One arginine stands out on the helical surface we are looking at, a long, positively charged side chain among alanines, threonines and prolines. It belongs to our target, a DUF4142 domain-containing protein from Sphingomonadaceae, and facing it is a minibinder of 72 residues. Every structure and binding outcome here is a computer prediction, with nothing measured at the bench.

Here is the target: MISTSARLLCLLSFGLAGSAFAQSPSNPPPPTPASTGAAMPYLQIAGESDVYEVTSSQIAVQRSQNPRVRAFASMLIDHHTKTTNVTLTQAKAAGLVPPPAVLGQGTRAQIDQLYAASPADFDRIYIAQQIPAHEQALAVQTAYAQTGDKAPLRTAATGAIPIIKQHLEHARSLKSGL

Here is the starting binder: MVKEFFEGFIKRLKQDEEELKKDPDIAKEVKEDVFQLLKFWLSIYPPEELDIEEIEKGVEEIMKIFEKIFKR

That arginine is target R154. The binder's first helix meets it with salt bridges from D16 and E19, while the second helix runs past target H79, V86 and Q90. Each trial mutates the best design so far, which we call the reference.

## Trial 1: L13Y+Y45L

Binder L13, in the first helix, grazes target T155, and binder Y45, in a loop, just reaches target Q166. For the L13Y+Y45L variant, predicted binding deteriorates sharply. No reliable bound arrangement emerges. Perhaps these residues support the binder's own fold, but their slight contacts don't explain the loss.

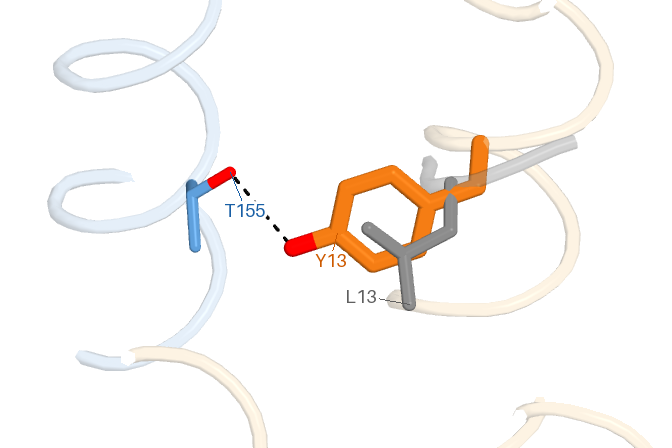
L13Y beside target T155, with the old side chain gray, the new one orange and the target's residues blue. Only one of the repeated predictions is pictured each time, with dashes for its possible hydrogen bonds; the text counts only contacts that most of the models share.

## Trial 2: E19A+L37F

Binder E19 pairs with target R154 and leans on A151; binder L37, in the second helix, rests against target V86. With E19A+L37F, the computed affinity falls steeply, and the binder's placement becomes uncertain. A lost salt bridge or a crowding ring could be responsible.

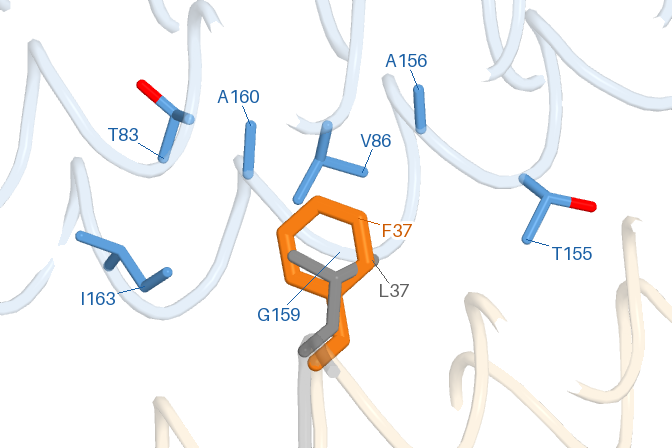
L37F among target V86, T155, G159 and I163.

## Trial 3: L13A+E19Q

These mutations replace the leucine skimming target T155 and the glutamate paired with target R154. The variant is predicted to associate far less readily than the reference, with no dependable pose. Glutamine keeps glutamate's reach without its charge, which may matter, though alanine could also leave a hole in the binder.

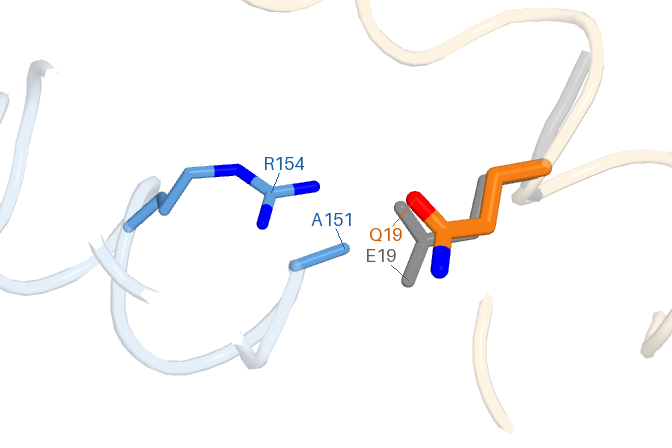
E19Q, laid onto the reference pose, near target A151 and R154.

## Trial 4: E19D+L37A

Here the side chains meeting target R154 and V86 both get shorter. The E19D+L37A substitutions greatly reduce modelled affinity, leaving no trustworthy complex to inspect. Aspartate keeps the charge but may fall short of the arginine, and alanine gives up hydrophobic surface. We can't separate the two effects.

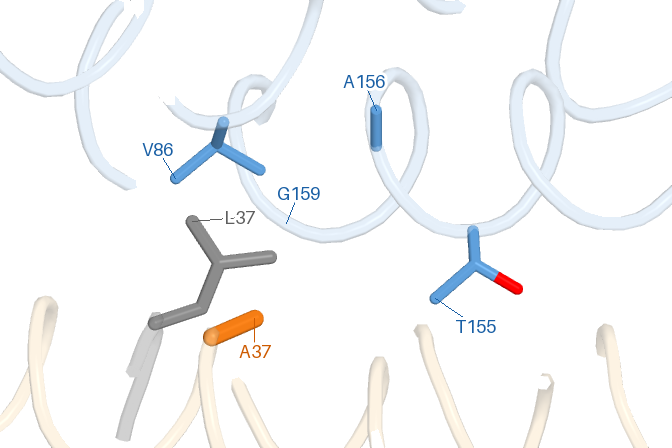
L37A facing target V86, T155, A156 and G159.

## Trial 5: V30Y

Binder V30, in the second helix, nestles against target P152 and T155. One would expect the V30Y variant to bind much more weakly than the reference. It finds no convincing position, probably because tyrosine is too bulky for the space valine fills.

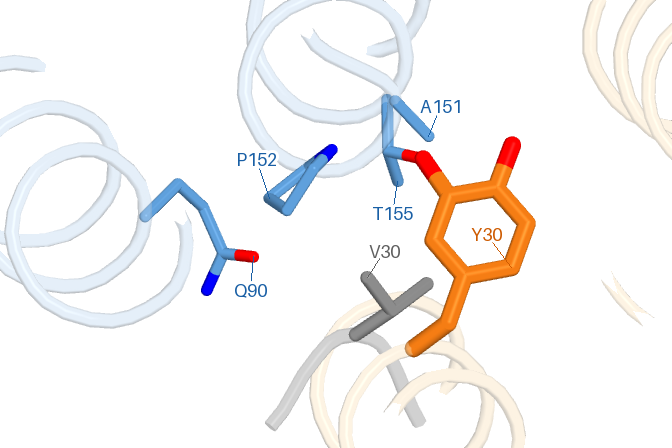
V30Y near target Q90, P152 and T155.

## Trial 6: R12Q+E29D

Binder R12, in the first helix, hydrogen-bonds to the backbone of target A145 and lies against T158 and the similarly charged R154. Binder E29, in the second, touches target A93. For the R12Q+E29D variant, predicted binding persists about unchanged.

The glutamine keeps the backbone bond and adds one to target T158, and the aspartate still meets target A93. Relief of charge repulsion may be offset by shifts in packing elsewhere. The start remains our reference.

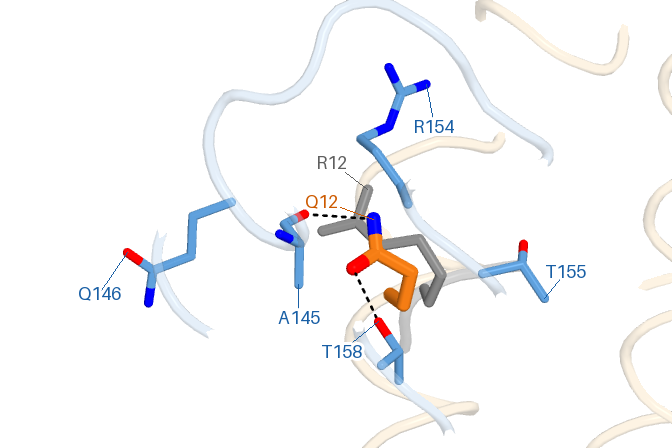
R12Q beside target A145, R154 and T158.

## Trial 7: W41E

Binder W41, in the second helix, only brushes target P162 and I163. With W41E, the predicted affinity rises, and this becomes the reference.

The glutamate touches those residues just as lightly. Elsewhere, binder L37 gains contact with target T155 and G159, while binder F5 and E19 lose their packing against target P162 and A151, respectively. Removing a large, little-used ring may let the second helix settle closer.

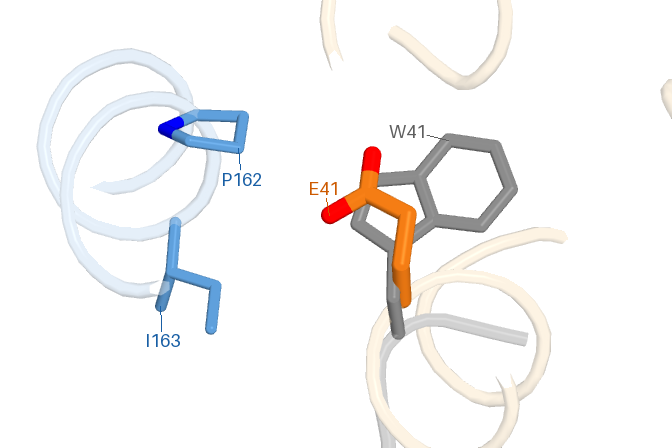
W41E next to target P162 and I163.

## Trial 8: D16P+E29R

Binder D16 forms a salt bridge with target R154, and binder E29 sits against target A93. The D16P+E29R variant is expected to associate much less readily than the reference. Its pose is unresolved. Proline removes the charge and tends to break helices, making it a plausible culprit, though the new arginine may contribute.

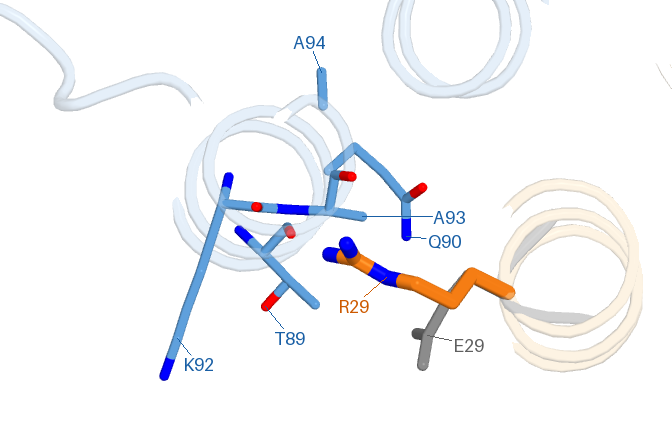
E29R, laid onto the reference pose, near target Q90, K92 and A93.

## Trial 9: R12Y+D33I

Binder R12 holds the backbone of target A145. Binder D33, in the second helix, hydrogen-bonds to target Q90 and touches T155. The R12Y+D33I substitutions sharply reduce predicted affinity, and no clear complex forms. Either a rigid ring or a branched side chain might fit poorly, but we have no contacts to tell us.

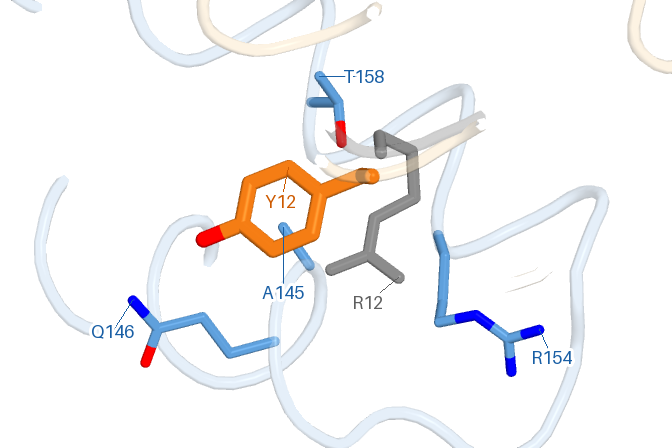
R12Y, laid onto the reference pose, beside target A145, R154 and T158.

## Trial 10: E29S+D33A

Two acids on the binder's second helix change: E29, against target A93, and D33, bonded to target Q90. One would expect the E29S+D33A variant to bind far more tightly than the reference, and both mutations are carried forward.

Binder S29 now hydrogen-bonds to target Q90 through both backbone and side chain, and binder A33 tucks against the same glutamine, although binder L37 loses touch with target T155. Small, uncharged residues probably fit this stretch better and cost less to bury. The credit belongs to the pair.

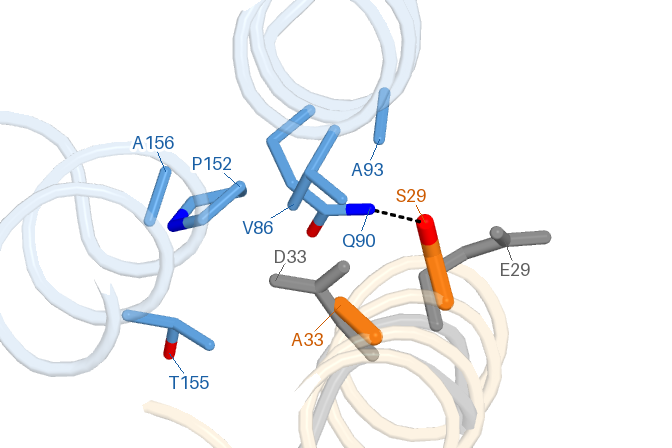
E29S+D33A near target V86, Q90, A93 and T155.

## Trial 11: E19R+I44Y

Binder E19 bridges to target R154, while binder I44, late in the second helix, contacts target H79 and Q166. For the E19R+I44Y variant, modelled binding deteriorates badly.

The tyrosine adds contact with target M75, and binder E41 and Y45 gain hydrogen bonds to target Q166. But the new arginine hardly engages target R154. Losing that salt bridge plausibly outweighs the extra contacts.

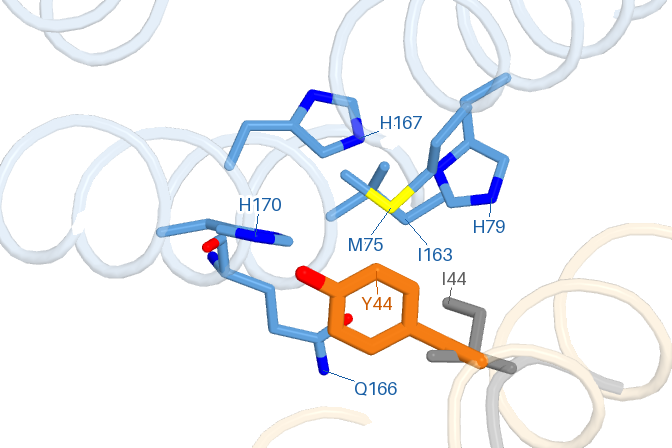
I44Y among target M75, H79 and Q166.

## Trial 12: D16L+S29N

These mutations replace an aspartate paired with target R154 and the serine bonded to target Q90. With D16L+S29N, the computed affinity drops a long way.

Neither new residue keeps a stable contact. The binder shifts, and even its untouched E19 loses the bridge to target R154, suggesting that one or both of the replaced residues help hold the whole binder in register.

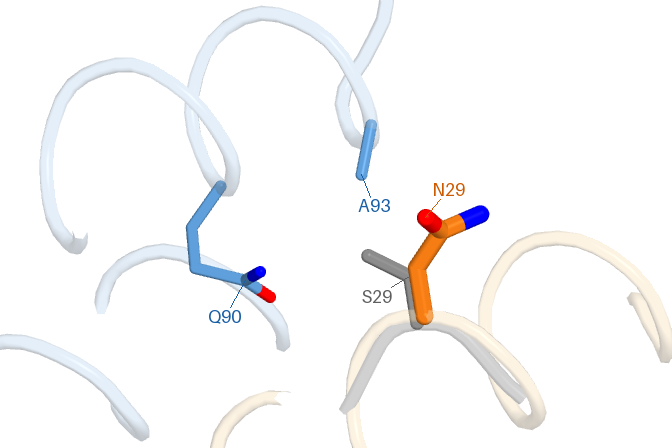
S29N beside target Q90 and A93.

## Trial 13: E19M+E41M

Binder E19 pairs with target R154, and binder E41 skims target P162 and I163. With methionine at both positions, the binder is predicted to associate far less readily than the reference.

Binder M19 lies against target A151 but cannot form a salt bridge, M41 makes no lasting contact, and R12 slips off target T158. The missing charge at position 19 is again a likely cause, though not isolated.

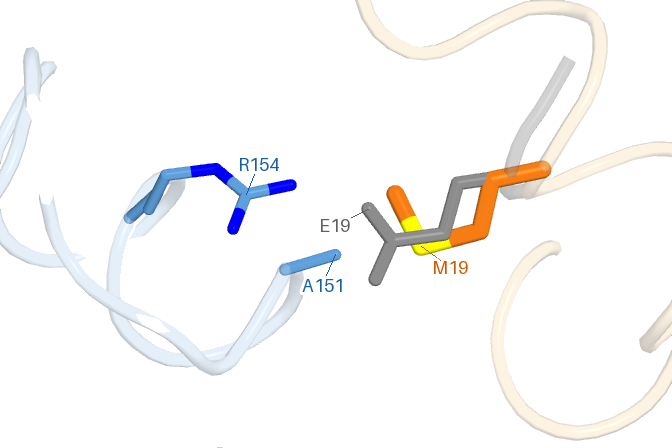
E19M near target A151 and R154.

## Trial 14: V2S+F40L

Binder V2, in the first helix, has no regular partner on the target. Binder F40, in the second, covers target H79, K82, T83 and I163. The V2S+F40L substitutions are roughly neutral for predicted affinity, so the reference stands.

The serine also stays off the target, and the leucine keeps all those partners except T83. Apparently the aromatic ring is dispensable.

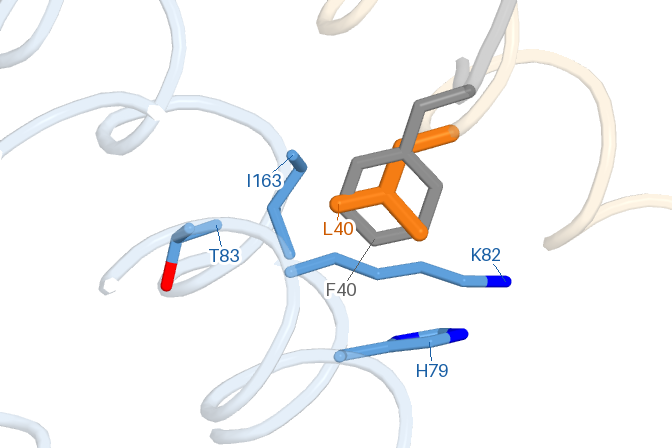
F40L against target H79, K82, T83 and I163.

## Trial 15: L37I+F40H

Binder L37 rests on target V86 and G159, and binder F40 on the patch around target H79. One would expect the L37I+F40H variant to bind about as tightly as the reference, which we keep.

Isoleucine preserves leucine's contacts. Histidine hydrogen-bonds to target D78 and K82 but leaves T83 and I163. With smaller rearrangements nearby, this looks like an even trade of packing for polar bonds.

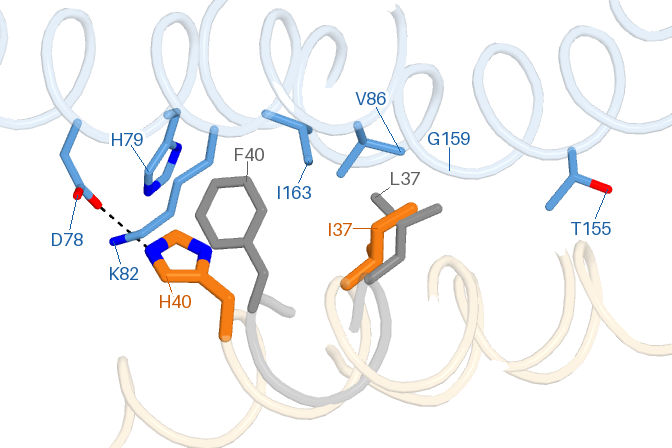
L37I+F40H near target D78, H79, K82, V86 and G159.

## Trial 16: M1G+F40L

Binder M1, at the tip of the chain, grazes target P162, and binder F40 meets target H79, K82, T83 and I163. For the M1G+F40L variant, predicted binding improves, and both mutations join the reference.

The glycine still only grazes target P162, and the leucine sits as it did in trial 14. The difference between those trials therefore seems to lie in the binder's first two residues, though the contacts don't explain it.

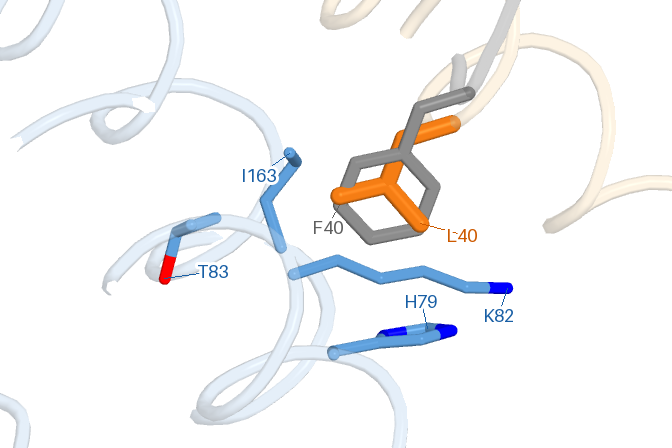
F40L with target H79, K82, T83 and I163 around it.

## Trial 17: S29Q

Binder S29 bonds to target Q90 through backbone and side chain. With S29Q, the modelled affinity stays about where it was, and the reference is unchanged. Glutamine keeps the backbone bond and leans on target A93, perhaps making up for the lost side-chain bond.

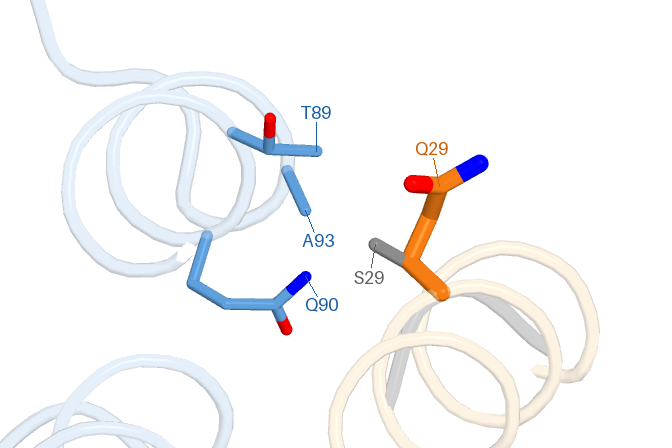
S29Q beside target T89, Q90 and A93.

## What this target wants

The best design comes from trial 16. It carries M1G+E29S+D33A+F40L+W41E and is predicted to bind far better than the start, with a confidently modelled interface.

Here is its sequence: GVKEFFEGFIKRLKQDEEELKKDPDIAKSVKEAVFQLLKLELSIYPPEELDIEEIEKGVEEIMKIFEKIFKR

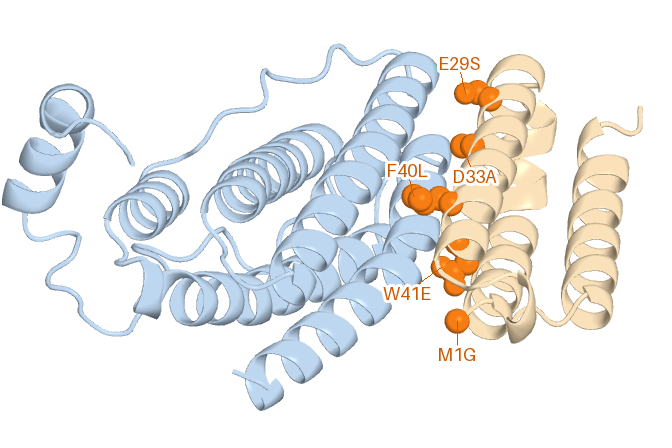
The whole final complex, target pale blue and binder pale orange, with side chains that differ from the start as orange spheres.

On the binder's first helix, the predictions favor the acids D16 and E19 facing target R154. Every variant altering either fares much worse, though always with a second mutation present. Binder F5 and F9, never varied, cover target P162 and the surface around T158, while position 12 offers a hydrogen bond to target A145, from arginine or glutamine.

On the second helix, they favor compact side chains: valine at 30, alanine at 33 alongside a neutral polar serine or glutamine at 29, and leucine or isoleucine at 37. Position 40 accepts leucine, phenylalanine or histidine, glutamate beats tryptophan at 41, and binder I44 finishes the interface against target I163 and Q166. They argue against a bulky ring at binder position 30 and, less directly, against phenylalanine or alanine at 37, proline within the first helix, and giving up either salt bridge to that arginine.